# Substitutions in a minibinder designed against an Acetobacteraceae response regulator

The target was a response regulator from Acetobacteraceae, or possibly one domain of it.

Target sequence: MTPSLPRMLADRSVLIVEDQYLIADELRTLVERLGGRVLGPVGQVAAAIRLLAEEKPDLALLDVNLDGEEVYTVAEALSTAGVPFVFATGYDSWIIDPRFSDTPLLEKPVALPALVAALEELKLS

Starting binder sequence: SRALTLYYIAKIRRKGEAWYAFGLINDKEFNRLMNAVNDYERLVRATESEDEMELYLTLAGIEFFKAQRSARRRFAARRAAGLIPQ

All structures were computed rather than measured, so every effect on binding is a prediction.

## Step 1. F65L and R73K

The binder was modified through F65L and R73K, both in helix 3, and its predicted affinity held about steady. Phe65 had rested against the target's Pro104, Leu106, Ala117, Ala118 and Glu121; the smaller leucine no longer reached Pro104 or Leu106. Lys73 preserved the salt bridge to target Asp102. Elsewhere, binder Arg72 traded target Ser101 for Leu105, and binder Arg79 met target Ile95. The starting design remained the parent sequence.

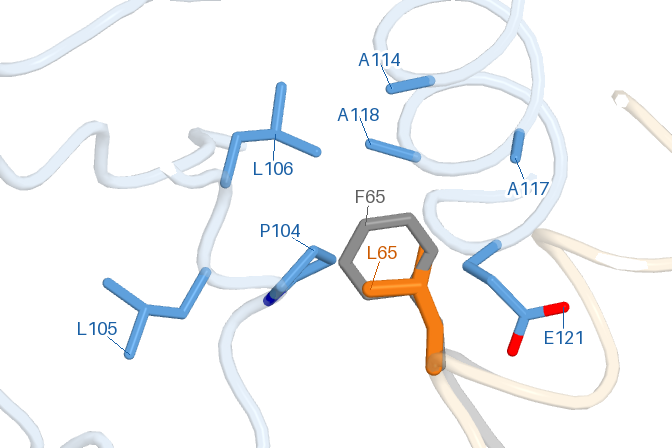
F65L, with the old side chain in gray, the new in orange, and target residues including Pro104, Leu106 and Ala117 in blue. Throughout, dashed lines are the polar contacts of just the one model drawn; the text goes by what most predictions agree on, which may be fewer bonds.

## Step 2. F65I

For F65I, the prediction was weaker binding. The variant could not be placed reliably on the target, so its contacts were unknown. Since leucine had been tolerated, losing the aromatic ring was an unlikely sole cause. Isoleucine branches next to the backbone, which may have suited both the helix and the hydrophobic patch less well. The substitution was discarded.

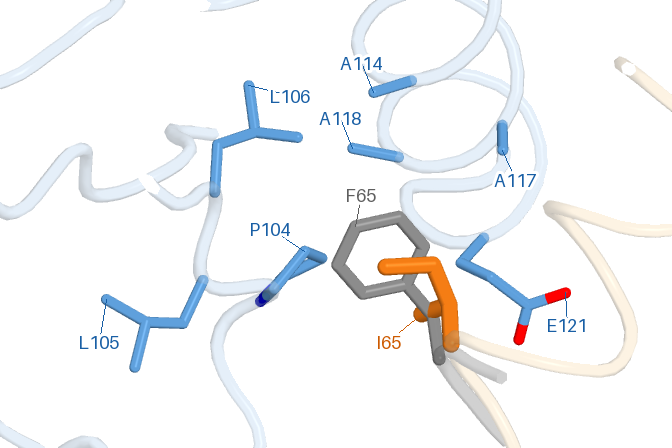
F65I beside target Pro104, Leu106, Ala117 and Ala118.

## Step 3. Q68R

Relative to the parent sequence, Q68R appeared to disfavor the modeled complex and was dropped. In helix 3, Gln68 had lain against the target's strand residue Leu105 and hydrogen-bonded to its backbone. No dependable arrangement emerged with arginine, whose longer, charged side chain may have been unable to reproduce the close fit of the amide.

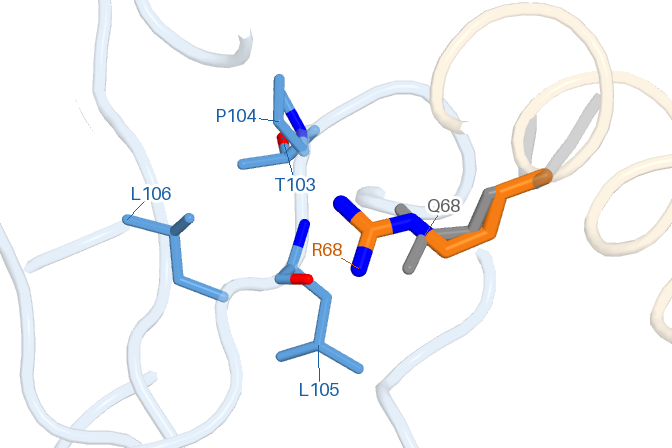
Q68R laid onto the earlier design's pose, near target Pro104 and Leu105.

## Step 4. R72K

Introduced into helix 3 of the parent sequence, R72K loosened predicted binding. Arg72 had touched Trp94 and Ser101 in a target loop while hydrogen-bonding to the backbone of Phe100, Ser101 and Thr103. The lysine variant's position was uncertain, and it was rejected. Positive charge alone seemed insufficient, probably because lysine lacks the broad guanidinium group that can engage several carbonyls at once.

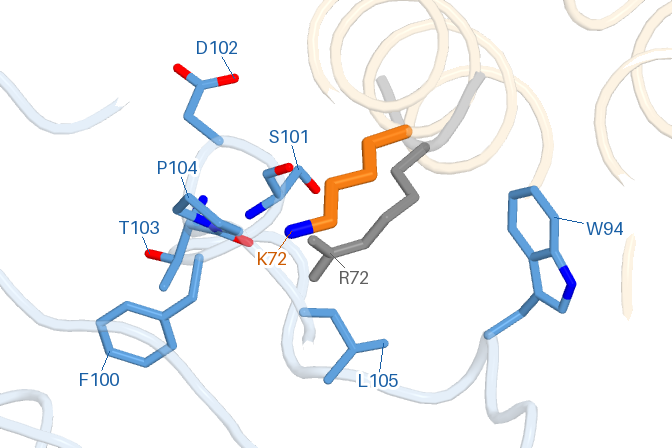
R72K superimposed on the earlier design's pose, with target Trp94, Phe100, Ser101 and Thr103.

## Step 5. K11E

With K11E in helix 1, the binder's computed affinity fell. Lys11 had formed a salt bridge with Glu107 on the target strand. Although the new complex was too uncertain to interpret, the charge reversal would be expected to replace that attraction with repulsion. Lysine was retained.

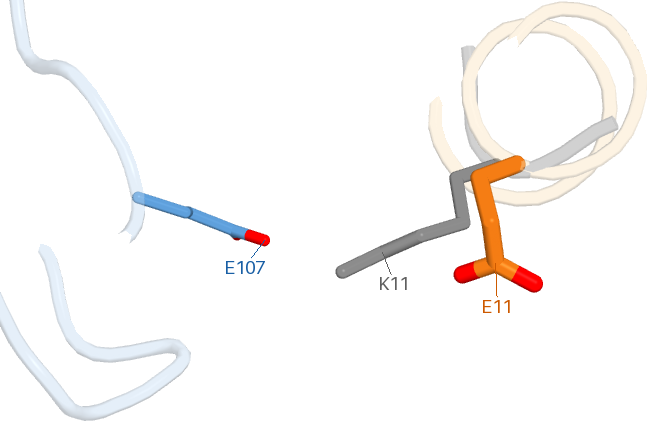
K11E opposite target Glu107.

## Step 6. R72F

The prediction for R72F was unfavorable, and no well-defined complex was obtained. Phenylalanine might in principle lie against target Trp94, but its ring cannot donate the hydrogen bonds that arginine had made to the loop backbone. As with lysine, the result suggested that arginine's bonding geometry mattered, and the parent sequence stood.

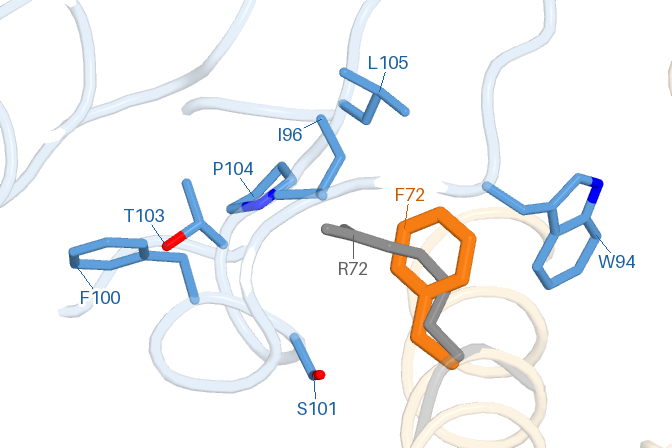
R72F placed on the earlier design's pose, among target Trp94, Phe100, Ser101 and Thr103.

## Step 7. Q68Y and R72V

Compared with the parent sequence, Q68Y with R72V was predicted to hinder complex formation. Tyrosine put a bulky ring in place of the amide bonded to target Leu105, while the short, nonpolar valine could not supply arginine's hydrogen bonds. The binding mode was unresolved, and either substitution could have been responsible. Neither was kept.

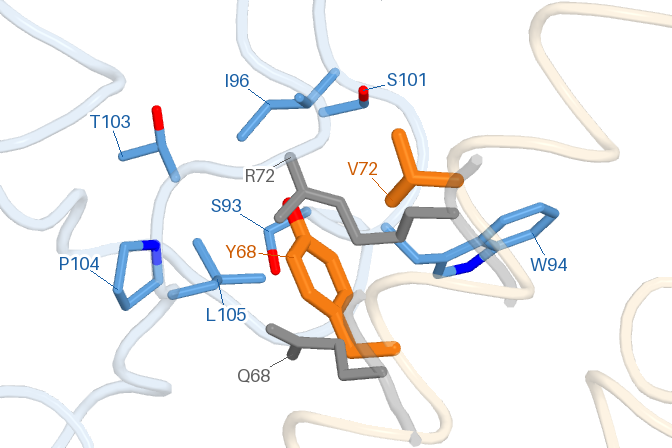
R72V and Q68Y near target Trp94, Ser101, Thr103 and Leu105.

## Step 8. A71E and R73M

Built together into helix 3, A71E and R73M weakened predicted binding and were set aside. Ala71 had only grazed target Trp94, and glutamate would bring a charge close to that aromatic surface. Methionine could not sustain the salt bridge from Arg73 to target Asp102. Both explanations were plausible, but no trustworthy structure distinguished them.

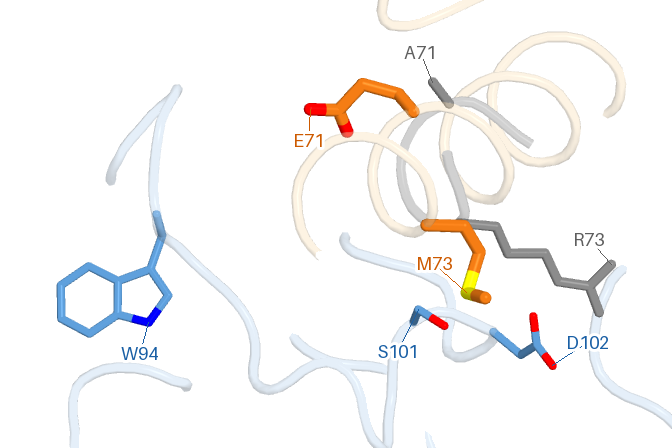
R73M and A71E with target Trp94, Ser101 and Asp102.

## Step 9. D51M and F65W

When the binder received D51M and F65W, its expected affinity declined and its placement became uncertain. Asp51, in helix 3, had made no lasting contact with the target, whereas Phe65 lay between the target's strand and helix. Tryptophan may have been too large for that space, although the methionine's effect was not separated. The pair was rejected.

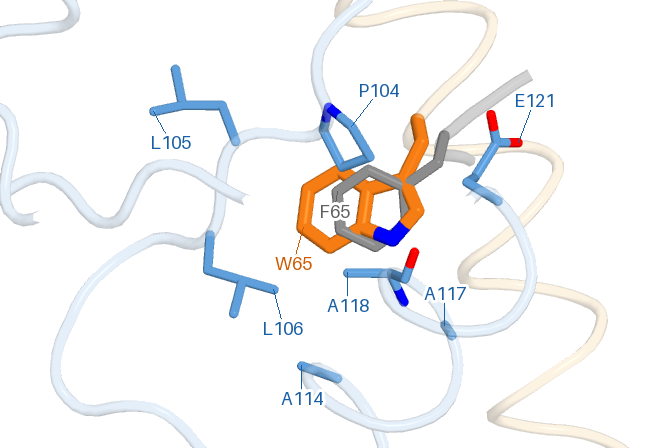
F65W beside target Pro104, Leu106, Ala117 and Ala118.

## Step 10. L24G

For L24G, the calculation indicated little difference in binding. Leu24, in a binder loop, had leaned on target Trp94, and glycine gave up that contact. The interaction was apparently dispensable, perhaps because the binder's Arg72 and Phe75 also covered this tryptophan. The parent sequence was unchanged.

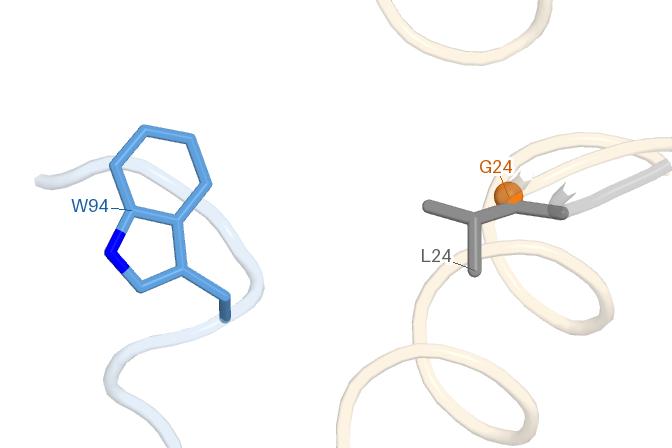
L24G next to target Trp94.

## Step 11. Q68I and A71I

Relative to the parent sequence, Q68I and A71I together appeared to disfavor the computed complex, whose geometry was left in doubt. Ile68 could not hydrogen-bond to the backbone of target Leu105, and Ile71 added branched bulk near target Trp94. Neither was carried forward. Every variant lacking Gln68 had fared worse, consistent with a need for its amide, though only Q68R had tested the position alone.

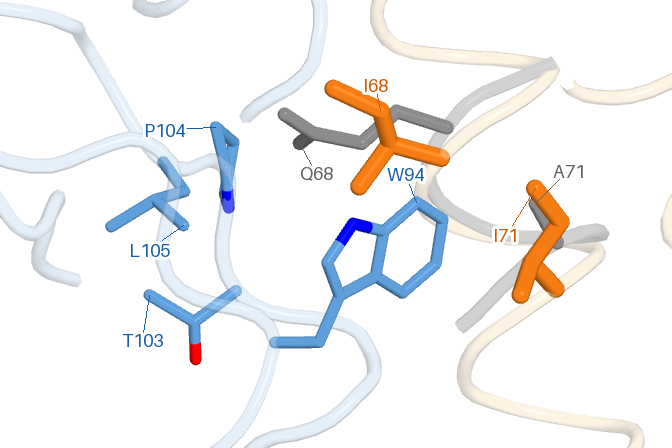
Q68I and A71I overlaid on the earlier design's pose, near target Trp94 and Leu105.

## Step 12. D51I and F65L

Engineered into the parent sequence, D51I and F65L roughly preserved predicted binding. Ile51, like the aspartate, stayed clear of the target. Leu65 again kept target Ala117, Ala118 and Glu121 while releasing Pro104 and Leu106. Binder Arg72 lost its hydrogen bond to target Ser101 but reached Leu105, and binder Phe75 reached target Ile95. Leucine thus seemed an adequate replacement at position 65, but the pair offered no advantage and was not adopted.

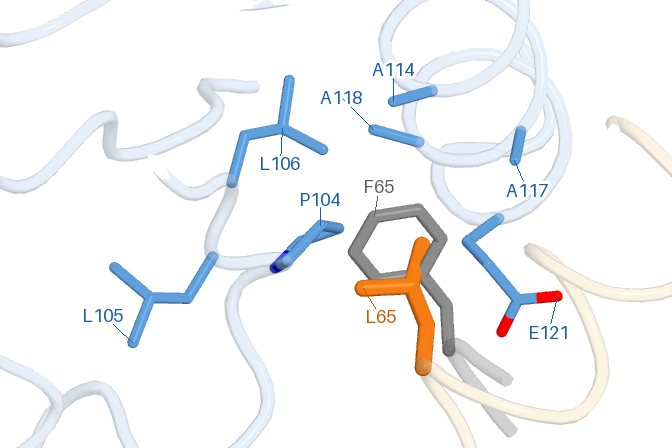
F65L with target Leu106, Ala117, Ala118 and Glu121.

## Step 13. F65Y and F75I

The binder was altered through F65Y and F75I, and its predicted affinity dropped. Tyrosine added a hydroxyl at a largely nonpolar site, while isoleucine removed the helix 3 ring that had rested on target Trp94. Either might have been costly; the modeled complex was too unreliable to show which. Both phenylalanines were retained.

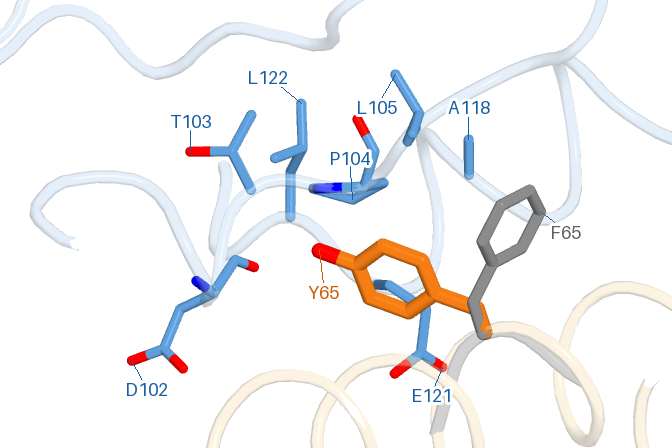
F65Y laid onto the earlier design's pose, near target Pro104, Ala118, Glu121 and Leu122.

## Step 14. K66A

For K66A, the forecast was poorer binding. Lys66, in helix 3, had lain against Glu121 of the target helix without forming a salt bridge. Alanine may have sacrificed both that contact and a broader attraction to the acidic surface, but no convincing complex was available to confirm this. The substitution was discarded.

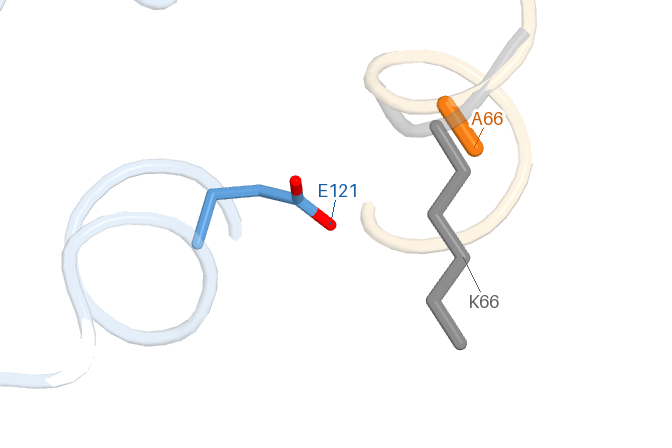
K66A beside target Glu121.

## Step 15. K11R and G61F

Against the parent sequence, K11R with G61F was predicted to favor complex formation strongly. Arg11 maintained the salt bridge to target Glu107. In helix 3, Gly61 had scarcely reached target Ala117, whereas Phe61 lay against Pro113 and Ala114 of the same target helix; binder Thr58 meanwhile lost its contact with Ala117. Filling the gap left by glycine with a hydrophobic, more helix-compatible residue was a plausible source of the large gain, but neither substitution was tested alone. This variant became the parent sequence.

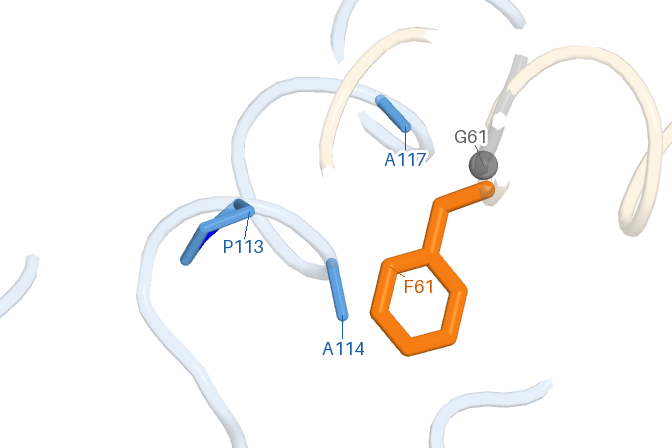
G61F with target Pro113, Ala114 and Ala117.

## Step 16. Y8N and D51Q

Introduced into the new parent sequence, Y8N and D51Q left predicted binding about the same. Tyr8, in helix 1, had contacted target Ala111 and hydrogen-bonded to the backbone of Pro109; asparagine merely brushed Ala111. Gln51 did not engage the target, and binder Thr58 lost touch with target Pro113. The tyrosine's contacts therefore appeared nonessential, but the pair was not taken forward.

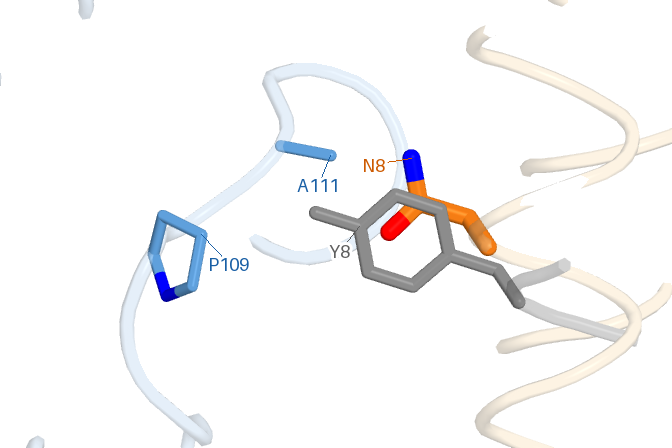
Y8N near target Pro109 and Ala111.

## Step 17. R11Y and R73T

With R11Y and R73T, the binder's modeled affinity fell. Tyr11 made a hydrogen bond to target Glu107 in place of the salt bridge, and Thr73 gave up the salt bridge to target Asp102, only skimming Ser101. Among other shifts, binder Glu54 and Thr58 left target Pro113, and binder Arg72 lost its bond to Ser101. Removing positive charges opposite acidic residues probably contributed, though the share of each was unknown. The pair was rejected.

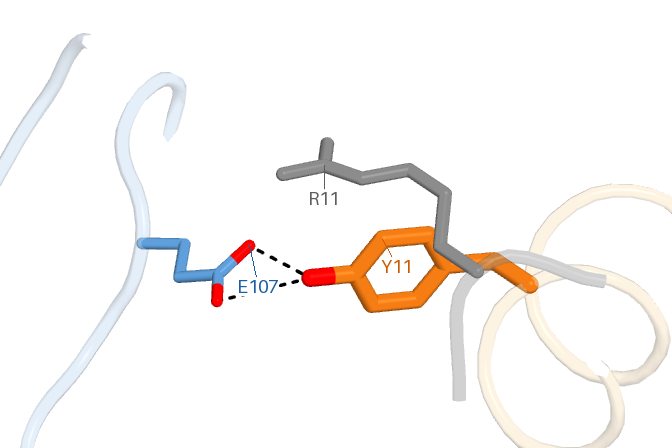
R11Y opposite target Glu107.

## Step 18. E54S and R69L

The prediction for E54S with R69L, both in helix 3, was weaker binding. Glu54 had rested on target Pro113, whereas serine made only glancing contact there and with Leu5. Leu69 still touched target Asp102 but lacked arginine's salt bridge to Glu121. Binder Phe65 also lost Glu121, while Thr58 regained target Ala117. The missing ion pair was a reasonable, unisolated explanation, and neither substitution was kept.

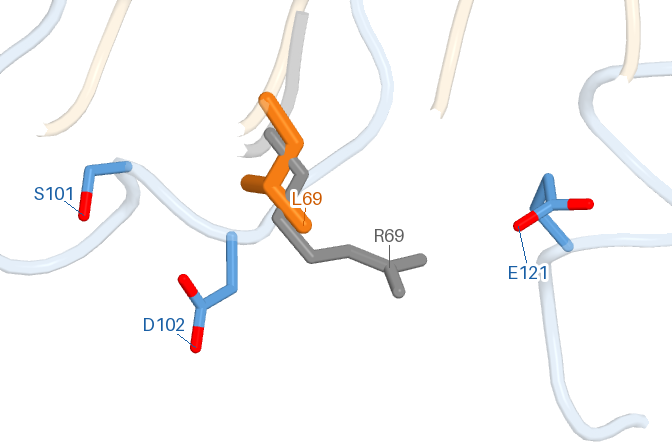
R69L with target Ser101, Asp102 and Glu121.

## Step 19. T58I

Relative to the parent sequence, T58I favored the predicted complex and was adopted. In helix 3, Thr58 had contacted target Pro113 and Val116; isoleucine kept both and extended to Ala117. Exchanging a hydroxyl for a larger nonpolar group likely suited this hydrophobic face of the target helix. The gain came despite lost contacts between binder Glu54 and target Pro113, and between binder Phe65 and target Glu121.

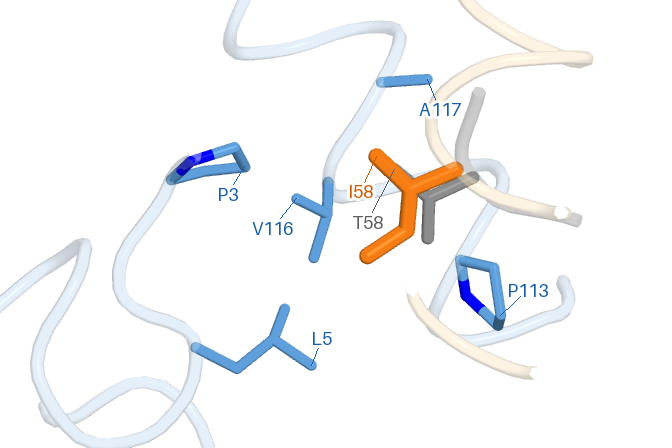
T58I with target Pro113, Val116 and Ala117.

## The final design and the target's preferences

The best design carried K11R, T58I and G61F. It was predicted to bind far better than the starting design, through a confidently modeled interface.

Final binder sequence: SRALTLYYIARIRRKGEAWYAFGLINDKEFNRLMNAVNDYERLVRATESEDEMELYLILAFIEFFKAQRSARRRFAARRAAGLIPQ

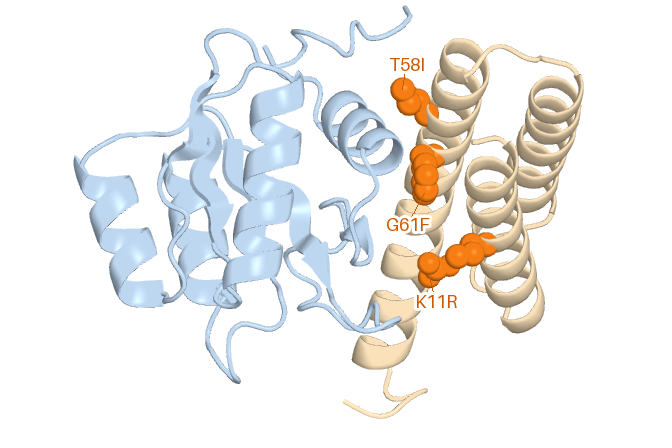
The whole final complex, with the target in pale blue, the binder in pale orange and side chains differing from the start as orange spheres.

The predictions favored hydrophobic coverage of the target helix from Pro113 to Ala118, supplied by the binder's Leu57, Ile58, Phe61, Ile62 and Phe65. Isoleucine at 58 helped on its own, while phenylalanine at 61 was supported only together with Arg11. Position 65 accepted phenylalanine or leucine; isoleucine was disfavored, as were tryptophan and tyrosine in paired substitutions.

Along the target's strand and adjoining loop, the models favored precise hydrogen bonding: glutamine at binder position 68 for the backbone of Leu105, and arginine at 72 for that of Phe100, Ser101 and Thr103. No tested replacement matched either. Binder Ala71 and Phe75 lay against target Trp94, and variants altering them fared worse, always alongside another substitution.

The target's acidic residues appeared to call for basic partners: arginine or lysine at binder position 11 for Glu107 and at 73 for Asp102, with Lys66 and Arg69 facing Glu121. Binder Lys15 paired with target Asp92 and Glu107 but was never varied. Positions 8, 24 and 51 seemed more tolerant. Overall, the predictions favored adding well-fitted nonpolar contact on the target helix while avoiding loss or reversal of these positive charges, or replacement of the side chains that bonded to the target backbone.